Scientist: The target is NrgA, from Pseudomonadota, and the binder is a 67-residue minibinder.

Target sequence: MSAVIALAFAADPMARWSLRDAQTYLAVMPDLIRAFGAAAYDSDSADVSEDFGGAALWLPPGVEPDIETLERLIRENADPAILSEVDAIFDAMERYHPKVPHWYLPLIGADPARQGQGIGSALMRHALARCDAEGAAAYLESSNPRNISLYQRHGFDILGTIQAGSSPVVTPMLRPPQPAAR

Starting binder: ETLTELVARQLSRIEDRKERRLVLISFLLGLLIIAGAMEPEEYEELRRFLTEEAEENYGDEFNVVRQ

Modelled complex:
């Protein structure tokens, strides 16, 4: 496994942990995305960087993912040995998820060959300008510790940590509403 | 069947242009998320296919974020 692959693998520990292999993940990915974000595509809140080096999917306030379908897809396709740990992760995420109106970032990704080129910051600036225009909070759960400083630089505060058994650490983070950008 | 053949087949079954665009970006997101779990040749092949599909068929129809 080349160094590039090892670095990319470290970038998304939750994806690596929850699904058995790349072929399985890609086979179910359209249904996962649909369960997370059909409304994101309808509300035009799925963003891409130039030449498709990165993408982010956002859910606007009042739009919720289809949690039942997400849990079913994960349980049907995950390694059976971790299912109780997956359940514990979902339970903890439910407890941290904000009760106030907020934009939610379930998925963000960038080409490993382009890491360090500011793609993540550009995607965040674009989406958070939208949040600021509306006076809305933003929420995410980071499974990649290298991204926590990126989120903190954009105004997200750590709410706690989530971890079960063999899982990576998931860090729920909240950005309070900001004054409109000037 | 290769990952690229799987993805191409799923895309070819979608007649609605808006739906096909949504599924295309879903595959791109999935690929970007799991890139580290893939053999480099598989990643590069699929990345190229998805990028070419996006540019050739939907070039100005995505929310493109510029730096």
């Amino acid at each position: 496994m080349s160094a590039v692959i090892a670095l990319a693998f470290a970038a998304d520990p939750m994806a690596r942990w929850s699904l058995r292999d790349a072929q399985t993940y890609l086979a179910v990915m359209p249904d996962l995305i649909r369960a997370f974000g059909a409304a994101a595509y309808d509300s035009d809140s799925a963003d891409v960087s130039e030449d498709f080096g990165g993408a982010a999917l956002w859910l606007p306030p009042g739009v919720e993912p289809d949690i039942e379908t997400l849990e079913r897809l994960i349980r049907e396709n995950a390694d059976p040995a971790i299912l109780s740990e997956v359940d514990a992760i979902f339970d903890a995420m439910e407890r941290y998820h904000p009760k106030v109106p907020h934009w939610y970032l379930p998925l963000i990704g960038a080409d490993p060959a382009r890491q360090g080129q500011g793609i993540g910051s550009a995607l965040m600036r674009h989406a958070l300008a939208r949040c600021d225009a509306e006076g809305a909070a933003a929420y995410l759960e980071s499974s990649n510790p290298r991204n926590i400083s990126l989120y903190q630089r954009h105004g997200f505060d750590i709410l706690g940590t989530i971890q079960a058994g063999s899982s990576p650490v998931v860090t729920p983070m909240l950005r309070p509403p900001q004054p409109a950008a000037r | 069947e290769t990952l690229t053949e799987l993805v191409a087949r799923q895309l070819s079954r979608i007649e609605d242009r808006k739906e096909r665009r949504l599924v295309l970006i879903s595959f791109l997101l999935g690929l970007l998320i799991i890139a580290g779990a893939m053999e480099p040749e598989e990643y590069e092949e699929l990345r190229r296919f998805l990028t070419e599909e996006a540019e050739e068929n939907y070039g100005d129809e995505f929310n493109v974020v510029r730096q």

What is the site like?

Colleague: It spans helices, strands and loops, mixing nonpolar and charged side chains. Every structure and binding outcome here is computed rather than measured.

Scientist: What does L6→F do in the binder's first helix?

Colleague: It makes binding far more likely, by the model. The start has no reliable pose, whereas F6 rests against target Q23 and A27, perhaps because a ring covers more of that helical surface. This becomes the working design.

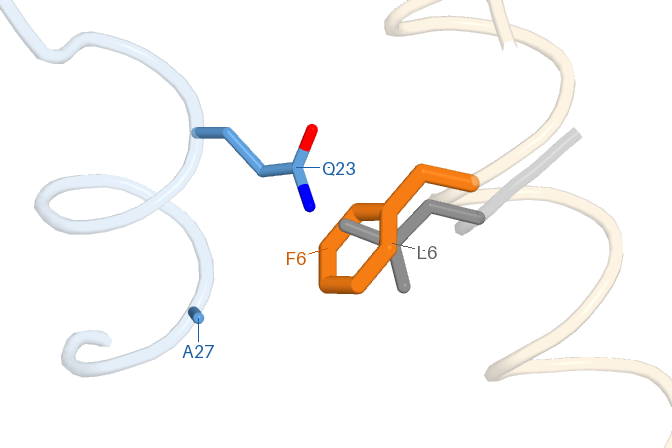
L6→F beside target Q23 and A27, with the old side chain gray, the new one orange and target residues blue. Throughout, dashed lines are the polar contacts of just the one model drawn; the text follows the consensus of the predictions, so the two can differ.

Scientist: And L28→I in the second helix, with R66→W in the tail loop?

Colleague: The model rates this more likely to bind, so both are kept. They retain their respective target partners, F52 and E50. Binder I25 gains target Y41, while binder V64 loosens from E50. Neither substitution can take sole credit.

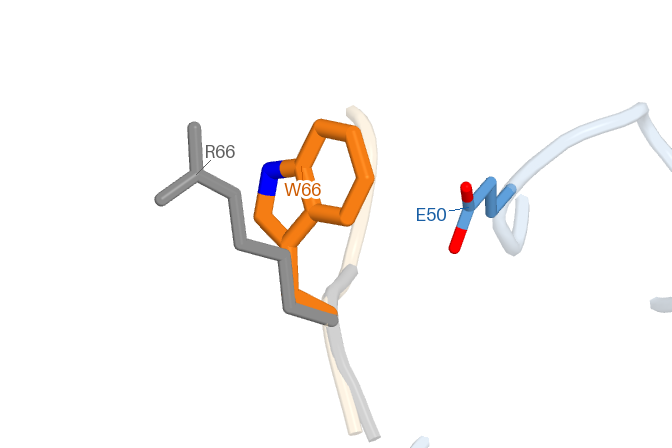
R66→W beside target E50.

Scientist: What about V64→F in the tail?

Colleague: Predicted binding is about as likely as before, so valine stays. Valine only grazes target V48, S49 and E50, while phenylalanine packs against V48 and F52. Binder I25 loses target Y41, possibly offsetting that gain.

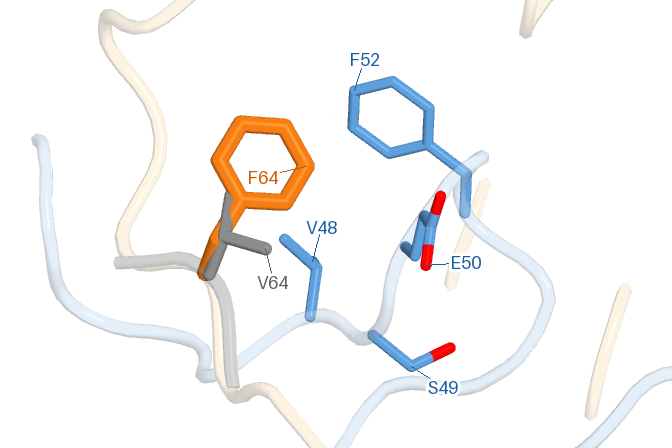
V64→F with target V48, S49, E50 and F52.

Scientist: How do L32→E and I34→V fare in the second helix?

Colleague: The pair is far less likely to bind, by the model, and has no dependable pose. Binder L32 had nestled against target G53 to A55 and G109 to D111, and binder I34 against target A22, Y25 and L26. Burying a carboxylate near D111 could be costly, though the shorter valine may also contribute.

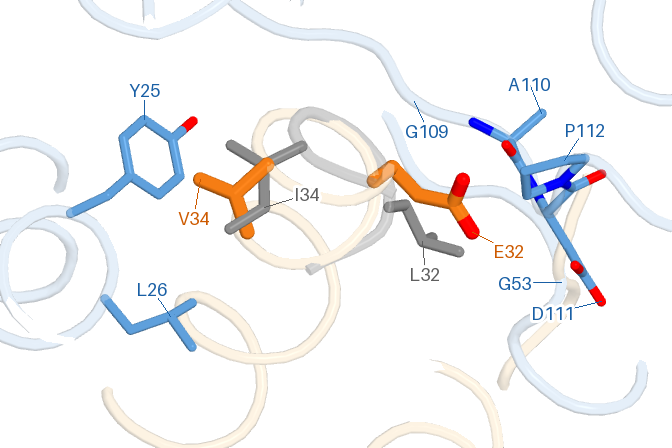
L32→E and I34→V laid onto the earlier pose, near target Y25, L26, G53 and D111.

Scientist: In that same helix, G30→I with I33→F?

Colleague: Binding becomes far less likely in the prediction, with no trustworthy pose. Binder G30 had skimmed target Y25, L26 and M29, while binder I33 lay against target L107 and I108. Both substitutions add bulk, so either might cause crowding.

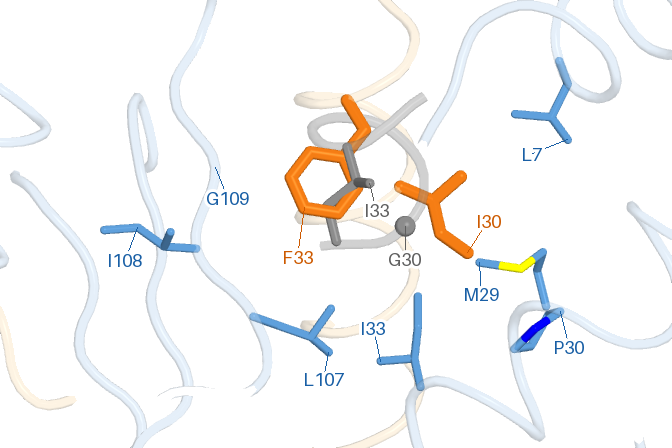
G30→I and I33→F with target M29, L107 and I108.

Scientist: What of S26→D with A37→E, also in the second helix?

Colleague: By the model, that variant is far less likely to bind. The pose shifts, and binder position 26 trades target M29 and P30 for target I33. Binder A37 had brushed target D12, but glutamate finds no lasting partner. Either acid could be unwelcome, one amid nonpolar residues and the other near a like charge.

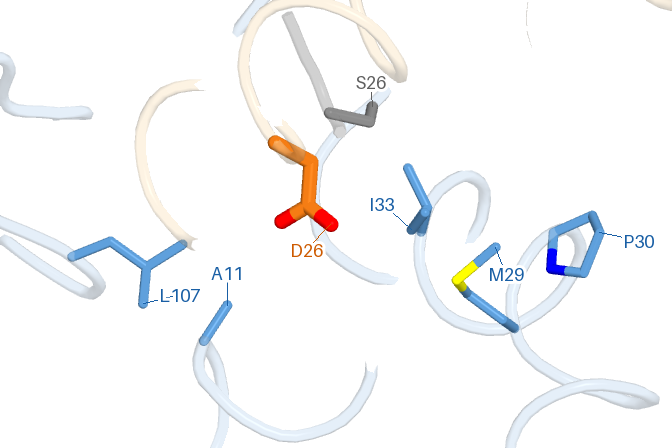
S26→D with target M29, P30 and I33.

Scientist: Back in the tail, what about N63→H with V65→S?

Colleague: The predicted chance of binding falls sharply. Binder N63 had hydrogen-bonded to target D47 and H126, and binder V65 had packed against target D47, A122, L123 and H126. Both lose their backbone hydrogen bonds with target V48. Histidine meets target E50 instead, and serine scarcely reaches H126, suggesting that the tail's pairing with the target strand comes undone.

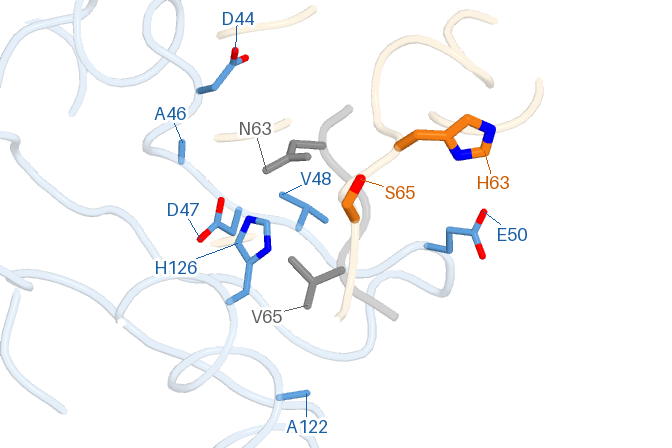
N63→H and V65→S with target D47, V48, E50 and H126.

Scientist: And L3→V in the first helix, with Q67→K at the tail's tip?

Colleague: Less likely to bind, the model says. Binder L3 had covered target A22, Q23 and L26, while valine only brushes the latter two. Lysine meets target E50, giving up glutamine's hydrogen bonds to the backbone of target Q117 and G118. Either loss could matter.

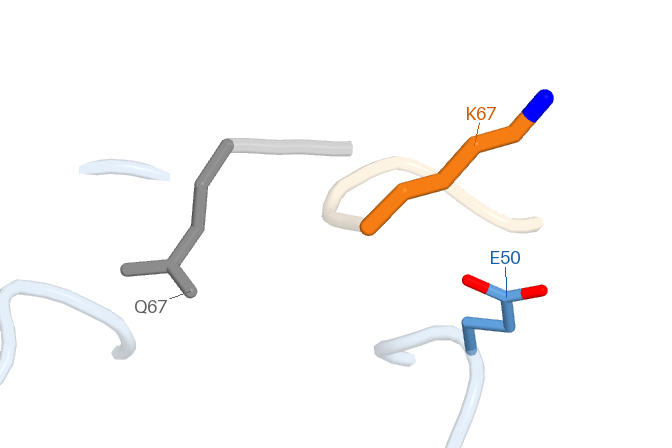
Q67→K near target E50, with the old binder laid onto the new pose.

Scientist: What happens with E19→F in the second helix and A54→I in the third?

Colleague: The model finds binding far less likely and cannot place the binder with confidence. Binder E19 had formed a salt bridge with target R34, and binder A54 had touched target F52. Losing the charge pair or crowding F52 might be responsible.

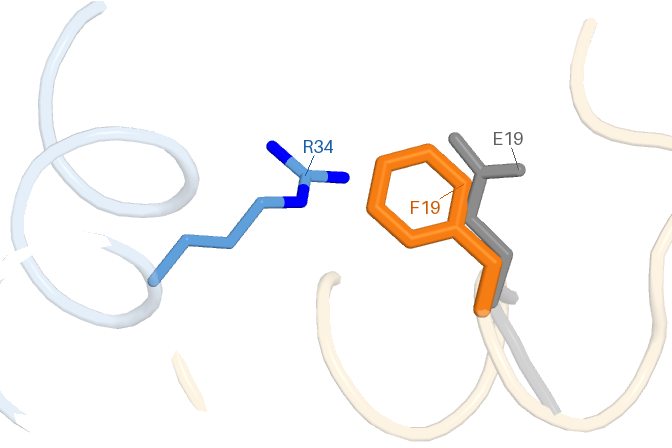
E19→F laid onto the earlier pose, beside target R34.

Scientist: Suppose the tail takes N63→Y alone?

Colleague: It is then predicted to be less likely to bind. Tyrosine keeps the backbone pairing with target V48 and leans on target H126, but the hydrogen bonds to D47 and H126 go. Binder L22 and I25 also lose target Y41. Together with the histidine trial, this suggests a compact amide fits better than a ring.

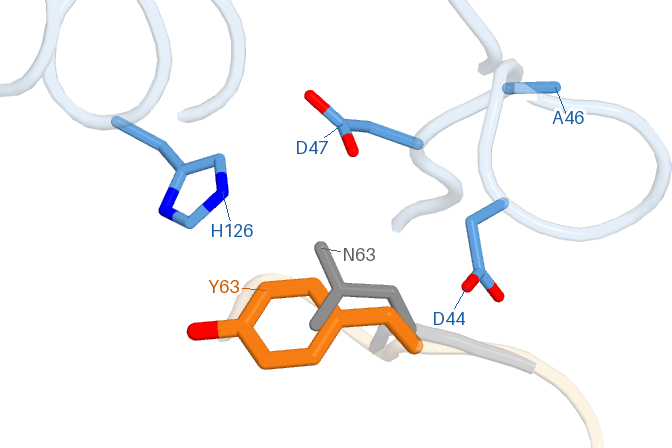
N63→Y with target D47 and H126.

Scientist: How about R21→A and A37→R in the second helix?

Colleague: Together they lower the modelled likelihood of binding. Binder R37 reaches target R16 and hydrogen-bonds to the backbone of target R20, where alanine merely grazed target D12. However, binder position 21 loses its salt bridge with target D44, and binder L29 and L32 lose some strand contacts. Those losses may outweigh the gains.

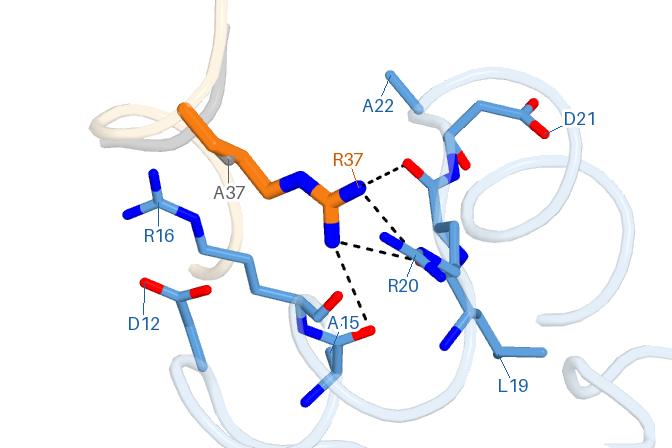
A37→R with target D12, R16 and R20.

Scientist: And G30→F by itself in that helix?

Colleague: Far less likely to bind, according to the model. The ring contacts target Y25, L26, M29 and I33, where glycine made little contact. But binder L3 loses target Q23, binder F6 loses target A27, and binder E19 loses its salt bridge. As the isoleucine trial also suggests, bulk here may keep the helix from seating.

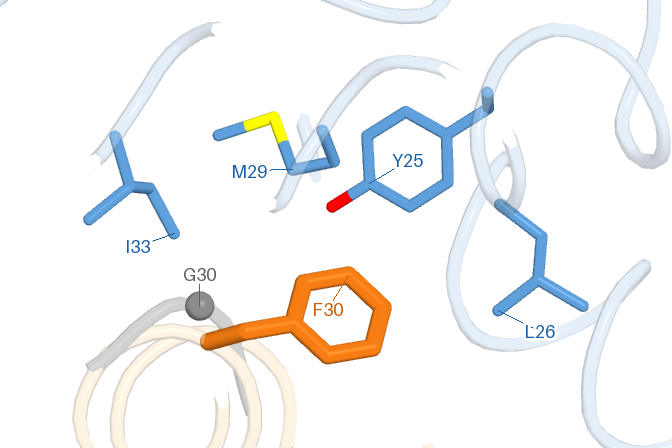
G30→F with target Y25, L26, M29 and I33.

Scientist: What does Y43→N do in the third helix?

Colleague: It leaves the design far less likely to bind in the model. Tyrosine had hydrogen-bonded to target D111 and lain against D111 and P112. Asparagine makes no steady contact, probably because it is too short, and packing along the binder's second helix rearranges.

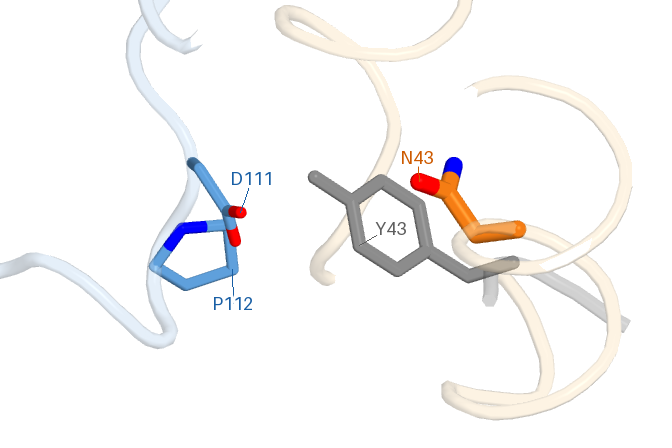
Y43→N with target D111 and P112.

Scientist: And L3→W in the first helix?

Colleague: The computed likelihood of binding drops steeply. Tryptophan keeps target Q23 and L26 but loses A22, and binder S26, F27 and L29 shed contacts. Alongside the valine trial, this hints that leucine's size suits the spot.

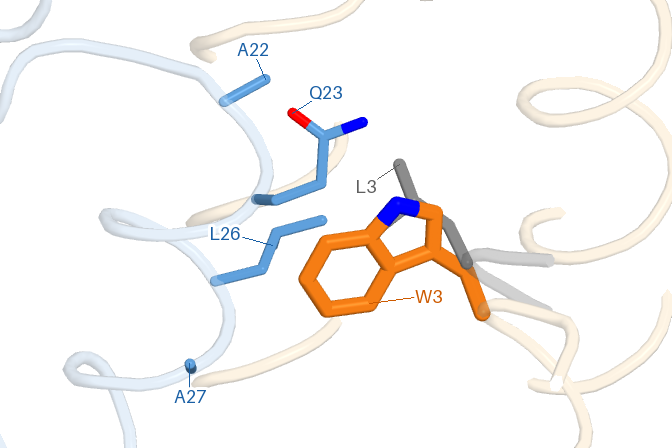
L3→W with target A22, Q23, L26 and A27.

Scientist: What about Q67→N at the tail's tip?

Colleague: The model sees essentially no change in the chance of binding, so glutamine stays. The shorter amide still hydrogen-bonds to the backbone of target Q117, which may be enough without G118.

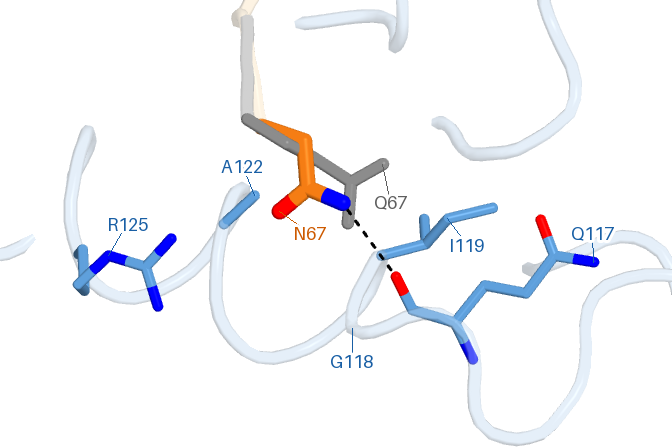
Q67→N with target Q117 and G118.

Scientist: And I25→F in the second helix, with F62→Y in the tail?

Colleague: This is more likely to bind than the working design, by the model, and both are kept. Binder F25 retains target Y41 and V48 and adds A46, while binder position 62 stays against target F52. Binder L22 and V64 gain target I33 and E50, respectively. F25 may fill its patch better, but the trial does not isolate it.

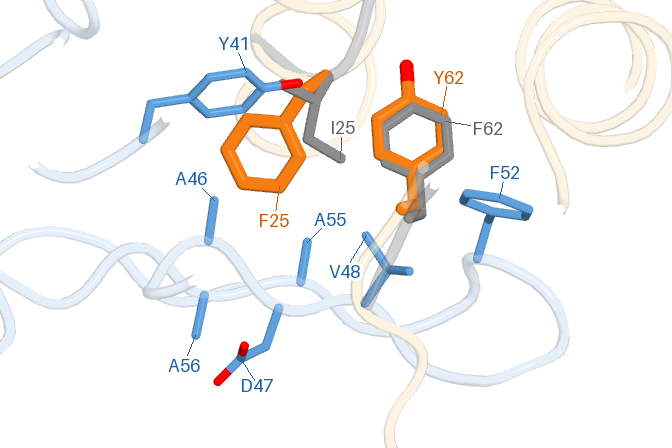
I25→F and F62→Y with target Y41, A46, V48 and F52.

Scientist: Which design ranks highest overall?

Colleague: The one carrying L6→F, I25→F, L28→I, F62→Y and R66→W. Its predicted interface is confident, and by the model it is far more likely to bind than the start.

Final binder: ETLTEFVARQLSRIEDRKERRLVLFSFILGLLIIAGAMEPEEYEELRRFLTEEAEENYGDEYNVVWQ

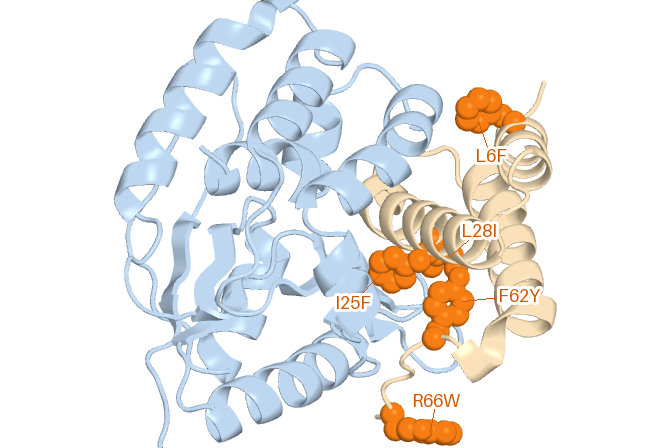
The final complex, with the target pale blue, the binder pale orange and side chains that differ from the start as orange spheres.

Scientist: So what does this target want from a binder?

Colleague: The single substitutions give the clearest evidence. On the binder, the predictions favor aromatic F6 and medium-sized L3 against the target helix around Q23, glycine at position 30, tyrosine at 43 reaching target D111, and a small amide at 63 beside target D47.

With less certainty, the paired trials favor nonpolar binder residues F25, L32 and I33 against the target's strands, binder I34 against its helix, and binder V65 pairing with target V48. They also support an acid at binder position 19 facing target R34, and arginine at binder position 21. Binder positions 64 and 67 tolerate some change.

The predictions argue against bulk at binder positions 3 and 30, acids facing nonpolar patches, and loosening the tail's backbone pairing. They also warn against gaining local contacts at the expense of the rest of the interface.